# Nanobody variants against L-rhamnose mutarotase

The target was L-rhamnose mutarotase from Halobacteria: MARIAFHLEIADGQREAYREAHEDVPEWLEEAYLDSDAGLETYSVFEQDGHVFGFMELEDPEAIEEVMETSDAQARWAEQMDGITVDDDSDQWMDEVYRMI

The starting nanobody, numbered sequentially along its chain, was: EVQLVESGGGLVKPGGSLRLSCAASGFTFSKRTMAWFRQAPGKEREFVSAILPRGSTYYADSVKGRFTISRDNAKNSLYLQMNSLRAEDTAVYYCAAARSIFANIRNFGDHVWGQGTLVTVSS

Folding the sequences together gives this model.
Amino acid sequence: MARIAFHLEIADGQREAYREAHEDVPEWLEEAYLDSDAGLETYSVFEQDGHVFGFMELEDPEAIEEVMETSDAQARWAEQMDGITVDDDSDQWMDEVYRMI
Amino acid sequence: EVQLVESGGGLVKPGGSLRLSCAASGFTFSKRTMAWFRQAPGKEREFVSAILPRGSTYYADSVKGRFTISRDNAKNSLYLQMNSLRAEDTAVYYCAAARSIFANIRNFGDHVWGQGTLVTVSS
Repeated sequence: MARIAFHLEIADGQREAYREAHEDVPEWLEEAYLDSDAGLETYSVFEQDGHVFGFMELEDPEAIEEVMETSDAQARWAEQMDGITVDDDSDQWMDEVYRMI
Repeated sequence: EVQLVESGGGLVKPGGSLRLSCAASGFTFSKRTMAWFRQAPGKEREFVSAILPRGSTYYADSVKGRFTISRDNAKNSLYLQMNSLRAEDTAVYYCAAARSIFANIRNFGDHVWGQGTLVTVSS
């Protein structure tokens, strides 16, 4: 079981818009992730002061990358999020530096 | 500052081969999706190939089976091996880096670009 995490930033003044977008996450986006071969067990997104951290536990990180970078669902969601997140964040994947259990 | 510098373009006869290189700097290369796009004279820029951080590769139908994308994370370098070249492969080829982990590999606006290298396939 792999664990992967990412960080991104919310554009200035867009924290409310970001939180509102996640109150009604479309089923077509959730289905793209859940129906993939990634074996997704959890996906949580945390926000504080315009910093977002996403965490996933899954079987196949390569399969989730495919959803994120090639699927029409993710592309459609990215269009809805345009202007809400900063899109020049290089090196958004994080390294796991400690695992207790 | 992201910088991408392509090389290896040139004139080649139909059926020939050519290998493009792209030197990358200004970001953590191993964590970024890298891609090749091309633009023929008078046409829009089109997707050629991409390679994801974990090594999965994708190709446009027009080049599948003839082109091979690869990366060398130790050298921060991206490559495109082009075999069985055809006249319609004539274009400026651009190295591209995805702007984020949510970038769609086929979307022009989701990438940062090099200046390009010209490939001409002609008798």

All the structures and binding effects that follow came from computation, and none was measured.

1. The first design carried Ile101Thr in CDR3, an edit predicted to diminish binding sharply. The isoleucine had nestled against the target's Phe6, Met68, Gln92 and Trp93, a largely hydrophobic group. With threonine, the nanobody could no longer be placed reliably on the target. A smaller side chain bearing a hydroxyl probably suited that greasy surface poorly. The starting design remained the running best.

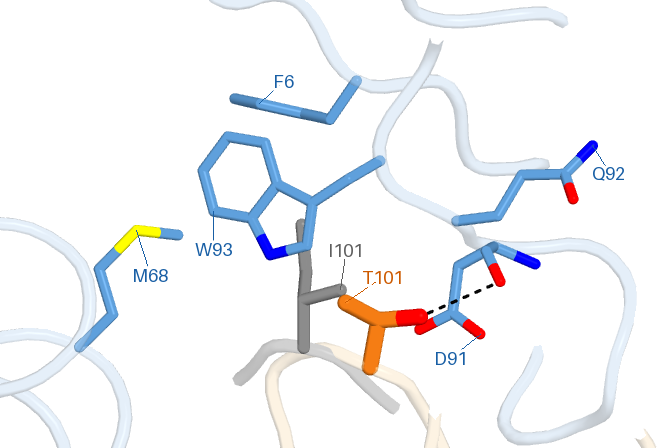
Ile101Thr is shown with the old side chain in gray, the new one in orange, and target residues including Phe6, Met68 and Trp93 in blue. Only one of the repeated predictions is pictured each time, with dashes for its possible hydrogen bonds; only those that persist from model to model count as bonds in the text.

2. Next came Phe102Ile and Ala103Ser in CDR3, together computed to be strongly unfavorable. Phe102 had rested against the target's Phe6, Leu8 and Met68, while Ala103 only grazed its Met68 and Glu69. No dependable complex emerged, and the pair was dropped. Losing the ring's hydrophobic contact was a plausible cause, although the effects of the two edits could not be separated.

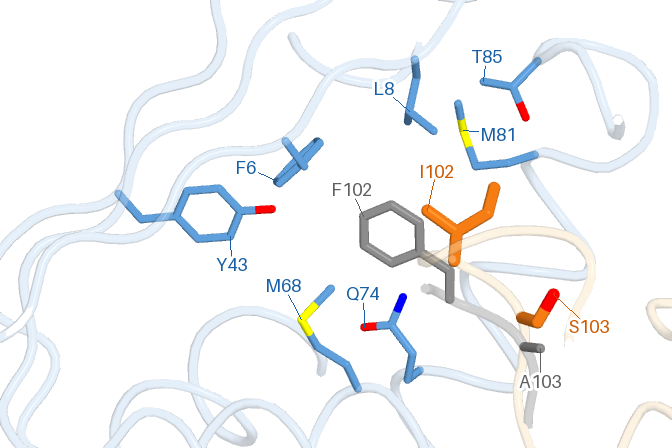
Phe102Ile and Ala103Ser appear with target residues including Phe6, Leu8, Met68 and Gln74.

3. Ser56Gly in CDR2, combined with Asn104Phe in CDR3, was predicted to be deleterious. Ser56 had leaned on the target's Glu62 and hydrogen-bonded to it, whereas glycine offered only a backbone hydrogen bond. Phe104 lay against the target's Thr70 and Ala75, which asparagine had merely brushed. Closer contact there did not make the pair an improvement, and neither edit was kept.

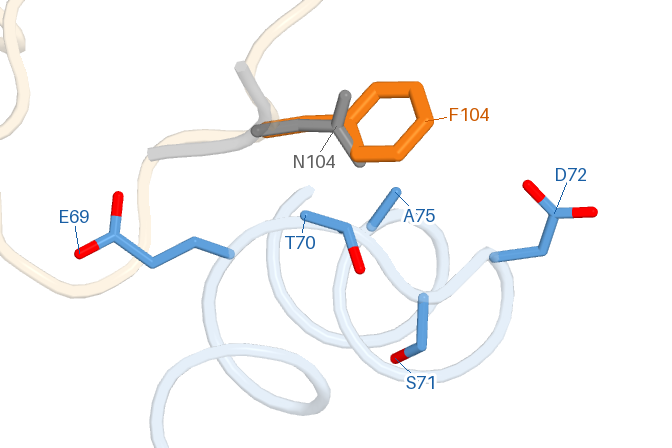
Asn104Phe is drawn beside the target's Glu69, Thr70, Ser71 and Ala75.

4. Ile101Arg was computed to be highly unfavorable. In place of the isoleucine's contacts with the target's Phe6, Met68, Gln92 and Trp93, there was no trustworthy binding arrangement at all. Both a small polar residue and a long charged one had now fared badly here, suggesting that this patch preferred a nonpolar partner. Isoleucine stayed.

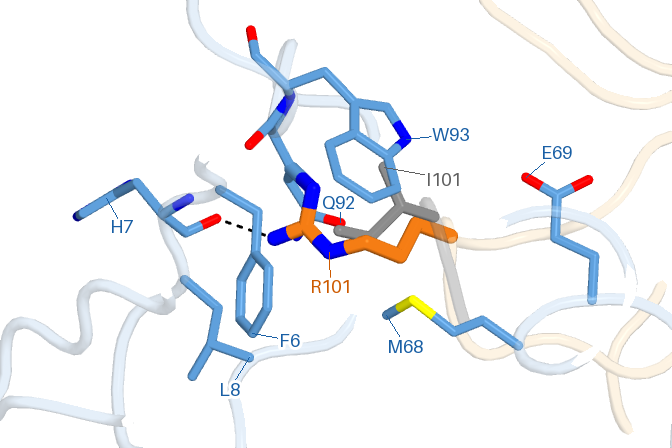
Ile101Arg is shown among target residues including Phe6, Met68, Gln92 and Trp93.

5. For Ile105Leu in CDR3, the prediction was greatly diminished binding. Ile105 had sat against the target's Glu69 and Thr70, with a hydrogen bond joining its backbone to that of Glu69. The leucine design had no well-defined position on the target and was set aside. Leucine matches isoleucine in size and differs in branching, and the contacts did not explain so large an effect.

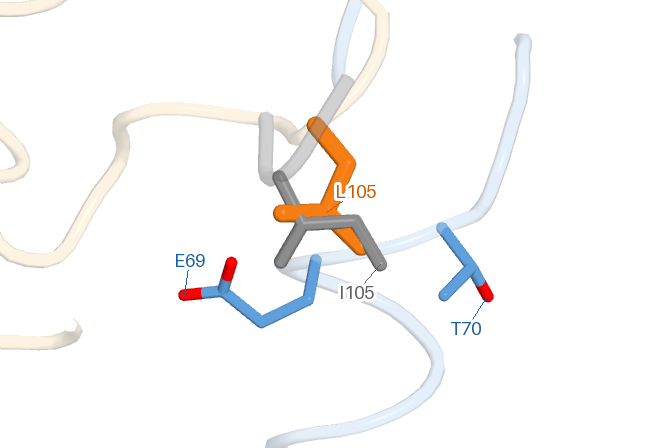
Ile105Leu appears next to the target's Glu69 and Thr70.

6. In CDR2, Arg54Val was predicted to be severely deleterious. The arginine had stretched along Pro61, Glu62 and Glu65 on a target helix, forming a salt bridge with Glu65. With valine, the complex could not be modelled with confidence. Such a short side chain probably could not cover the same surface, and it also lacked the charge. The edit was discarded.

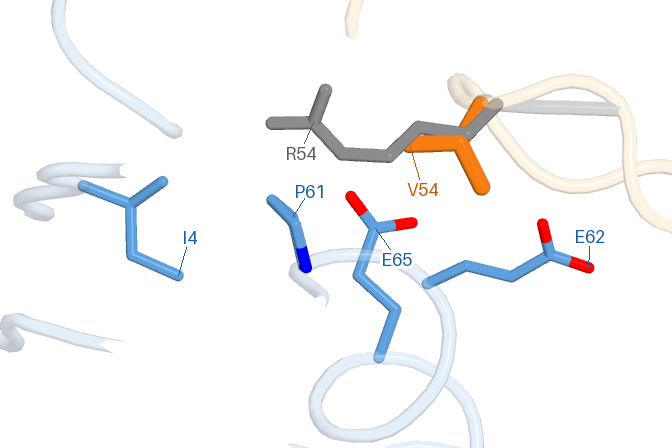
Arg54Val is drawn with the target's Ile4, Pro61, Glu62 and Glu65.

7. Ile105Lys was computed to be very unfavorable. Lysine might seem a natural partner for the target's Glu69, but no reliable arrangement replaced the isoleucine's backbone bond to that residue and its fit against Glu69 and Thr70. Perhaps isoleucine's branch near the backbone, which both leucine and lysine lack, helped to shape the loop. The starting design was still the running best.

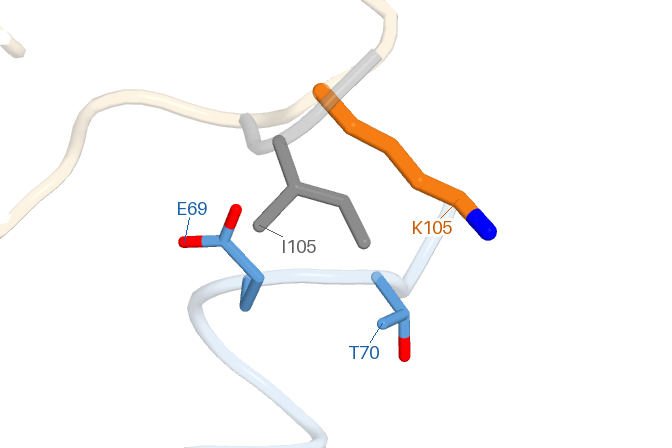
Ile105Lys is shown alongside the target's Glu69 and Thr70.

8. Arg54Phe was predicted to boost binding. The ring retained contact with the target's Pro61, Glu62 and Glu65 and also reached its Ile4 and Trp93. The salt bridge vanished, but the backbone at position 54 now hydrogen-bonded to Glu65. Nearby, the binder's Pro53 met the target's Trp93, and the binder's Ser56 switched its hydrogen bond from Glu62 to Glu65. Broad nonpolar coverage apparently mattered more here than charge. This design became the running best.

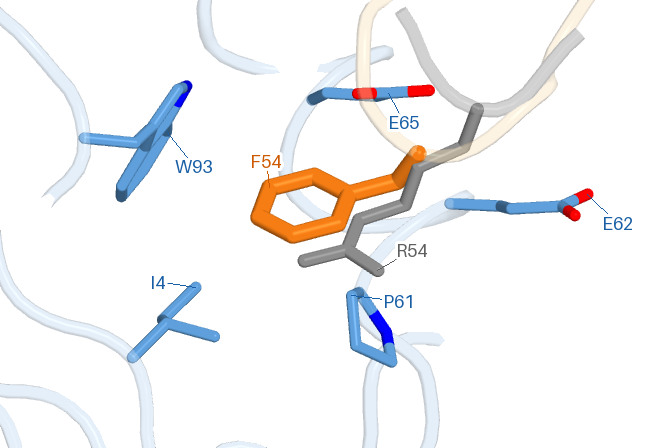
Arg54Phe appears with the target's Ile4, Pro61, Glu62, Glu65 and Trp93.

9. The CDR3 pair Arg99Gln and Phe102Arg was predicted to be neutral. Arg99 had only skirted an acidic target loop, whereas Gln99 contacted its Asp88 and formed hydrogen bonds with its Asp87 and Gln92. Arg102 still touched the target's Phe6 but traded Leu8 and Met68 for a salt bridge and a backbone hydrogen bond with Asp91. Elsewhere, the binder's Ser100 gained a hydrogen bond to the target's Asp87, while the binder's Thr33 and Ile105 lost theirs to Glu69. Gains and losses seemed to cancel, and the running best stood.

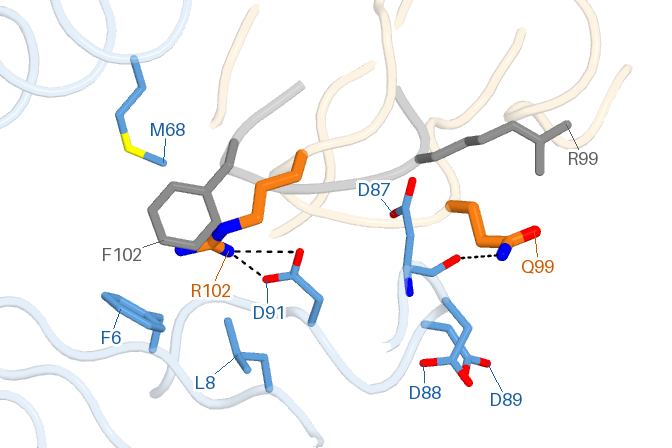
Arg99Gln and Phe102Arg are drawn with target residues including Phe6, Asp87, Asp88 and Asp91.

10. Arg99Glu was computed to be unfavorable. Both side chains made only glancing contact with the target's Asp88, Asp89 and Asp91, so little changed in direct fit. Charges act at a distance, however, and putting a negative one near these aspartates probably turned attraction into repulsion. Arginine was retained.

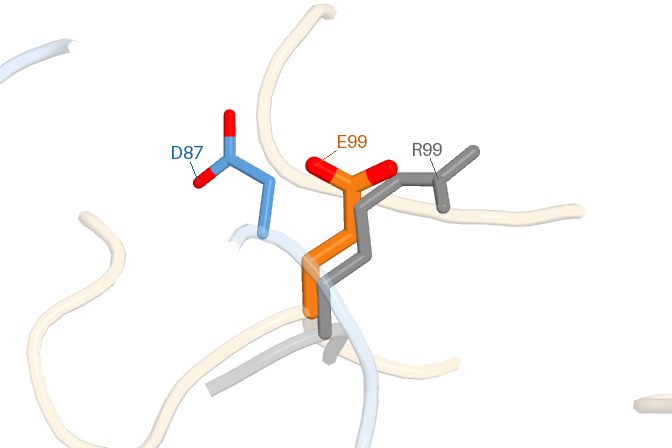
Arg99Glu is shown near the target's Asp87.

11. Phe108Gln, farther along CDR3, was predicted to be beneficial. Neither phenylalanine nor glutamine made any persistent contact with the target, so direct interactions offered no explanation. An effect on the loop's conformation was possible but remained conjecture. Gln108 joined Phe54 in the running best.

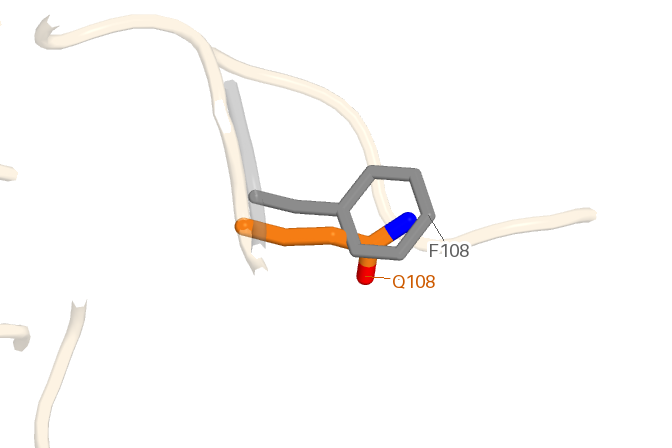
Phe108Gln appears with no target residue close enough to be drawn.

12. Together, Arg99Glu and Phe102Thr were predicted to diminish binding greatly. In the new running best, Arg99 lay against the target's Asp87 and formed a salt bridge with its Asp89, but glutamate hardly engaged either. Thr102 gave up nearly all of the ring's contact with the target's Phe6, Leu8 and Met68. The binder's Thr28 and Arg32 also lost their bonds to the target's Asp91. Charge repulsion and lost hydrophobic contact may have compounded each other, and both edits were dropped.

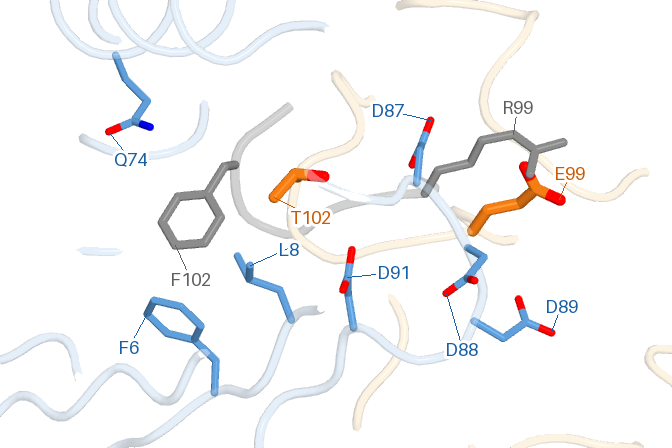
Arg99Glu and Phe102Thr are shown with target residues including Phe6, Leu8, Asp87 and Asp89.

13. A design with Leu52Gly in CDR2 and Ile105Leu in CDR3 was computed to be unfavorable. Leu52 had covered the target's Glu65 and Glu69, while glycine scarcely reached Glu65. Leu105 preserved the backbone bond to the target's Glu69 and the contacts with Glu69 and Thr70, so leucine could be accommodated in this setting. Some contacts formed elsewhere, but the binder's Thr28 and Arg32 again let go of the target's Asp91. Removing the side chain at position 52 may have contributed, though it was never tested alone. The running best was unchanged.

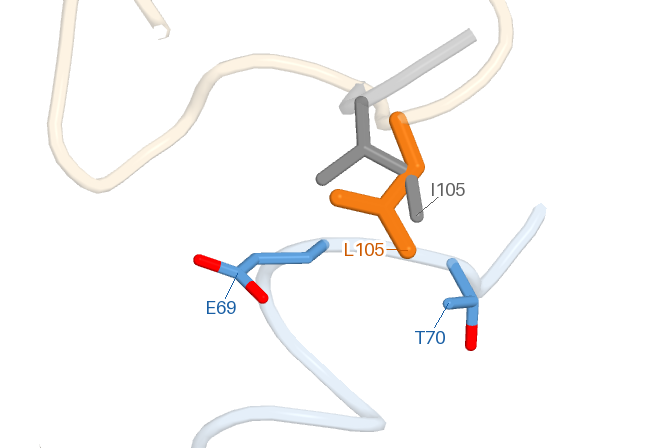
Ile105Leu is drawn beside the target's Glu69 and Thr70.

14. The adjacent CDR2 edits Pro53Val and Phe54Trp were computed to be favorable. Val53 kept the contact with the target's Trp93 and added a backbone hydrogen bond to its Glu65, plausibly through the amide hydrogen that proline lacks. Trp54 spread a larger ring over the same target residues as phenylalanine. The binder's Thr33 and Ser56 gained hydrogen bonds to the target's Glu65 and Glu62, respectively, while the binder's Gly55 lost one to Glu65. Neither edit could take sole credit, and both entered the running best.

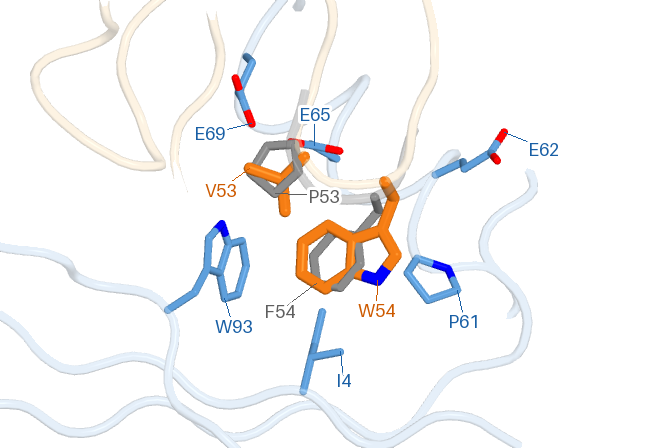
Pro53Val and Phe54Trp appear with target residues including Ile4, Pro61, Glu65 and Trp93.

15. In CDR1, Thr28Ile was predicted to leave binding about the same. Threonine had hydrogen-bonded to the target's Asp91 through both its backbone and its hydroxyl. Isoleucine kept the backbone bond and rested its side chain against Asp91, suggesting that the hydroxyl was replaceable. The edit was not carried forward.

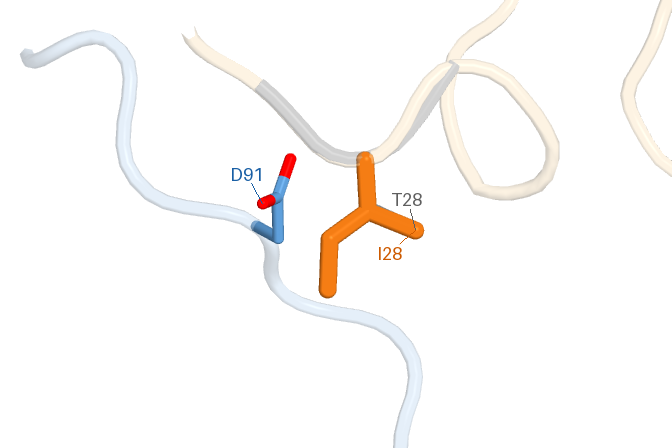
Thr28Ile is shown next to the target's Asp91.

16. Asn104Thr in CDR3 was predicted to be strongly deleterious. Asparagine had only brushed the target's Glu69, Thr70, Ser71 and Ala75, and threonine made similarly faint contact with Glu69 and Ala75. Those local changes hardly explained the outcome. Farther away, the binder's Thr28 lost its backbone bond to the target's Asp91, and the binder's Thr33 lost its bond to Glu65, hinting at a shift in how the nanobody sat. Asparagine stayed.

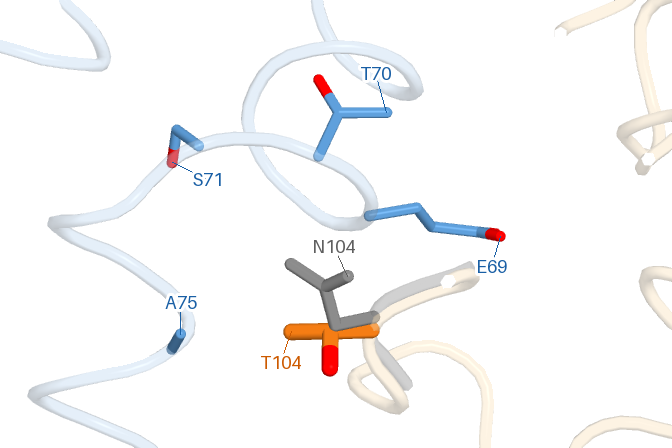
Asn104Thr is drawn with the target's Glu69, Thr70, Ser71 and Ala75.

The best design overall was design 14, which differed from the start by Pro53Val, Arg54Trp and Phe108Gln. It was computed to be far more favorable than the start, and its interface was modelled with confidence.

Its sequence was: EVQLVESGGGLVKPGGSLRLSCAASGFTFSKRTMAWFRQAPGKEREFVSAILVWGSTYYADSVKGRFTISRDNAKNSLYLQMNSLRAEDTAVYYCAAARSIFANIRNQGDHVWGQGTLVTVSS

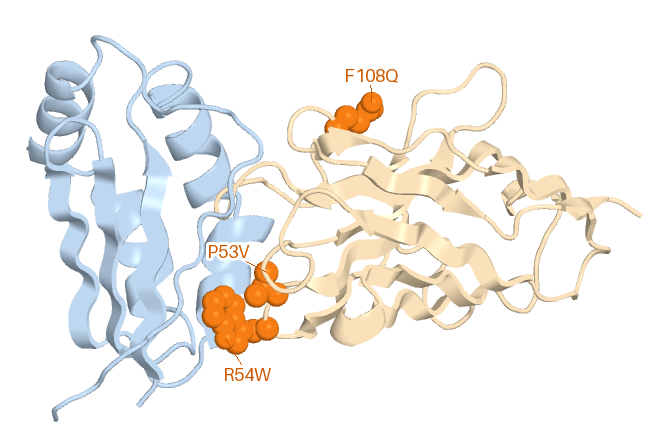
The whole final complex shows the target in pale blue and the binder in pale orange, with the side chains that differ from the start as orange spheres.

So what did this target want from a binder? In CDR3, the predictions favored hydrophobic Ile101 and Phe102 against the target surface around Phe6 and Met68, with Ile105 beside the target's Glu69 and Thr70. In CDR2, they favored a large aromatic residue at position 54, reaching from the target's Pro61 and Glu65 to its Ile4 and Trp93. The best design accompanied that ring with Leu52 and Val53.

Around this core, the favored contacts were polar. The binder's Lys31, Arg32 and Arg99 formed salt bridges with the target's Asp95, Asp91 and Asp89, respectively, while the binder's Thr33 and Ser56 hydrogen-bonded to glutamates on the target helix. Position 28 accepted threonine or isoleucine, and position 108 did better with glutamine despite lacking steady contact.

The predictions argued against polar or charged residues at binder position 101, a short side chain at 54, a negative charge at 99, and replacement of Asn104 or Ile105. Designs with smaller residues at 102 also fared badly, though always alongside another edit. Arginine there was tolerated in combination with Gln99, in a design that gained polar contacts with the target's acidic loop.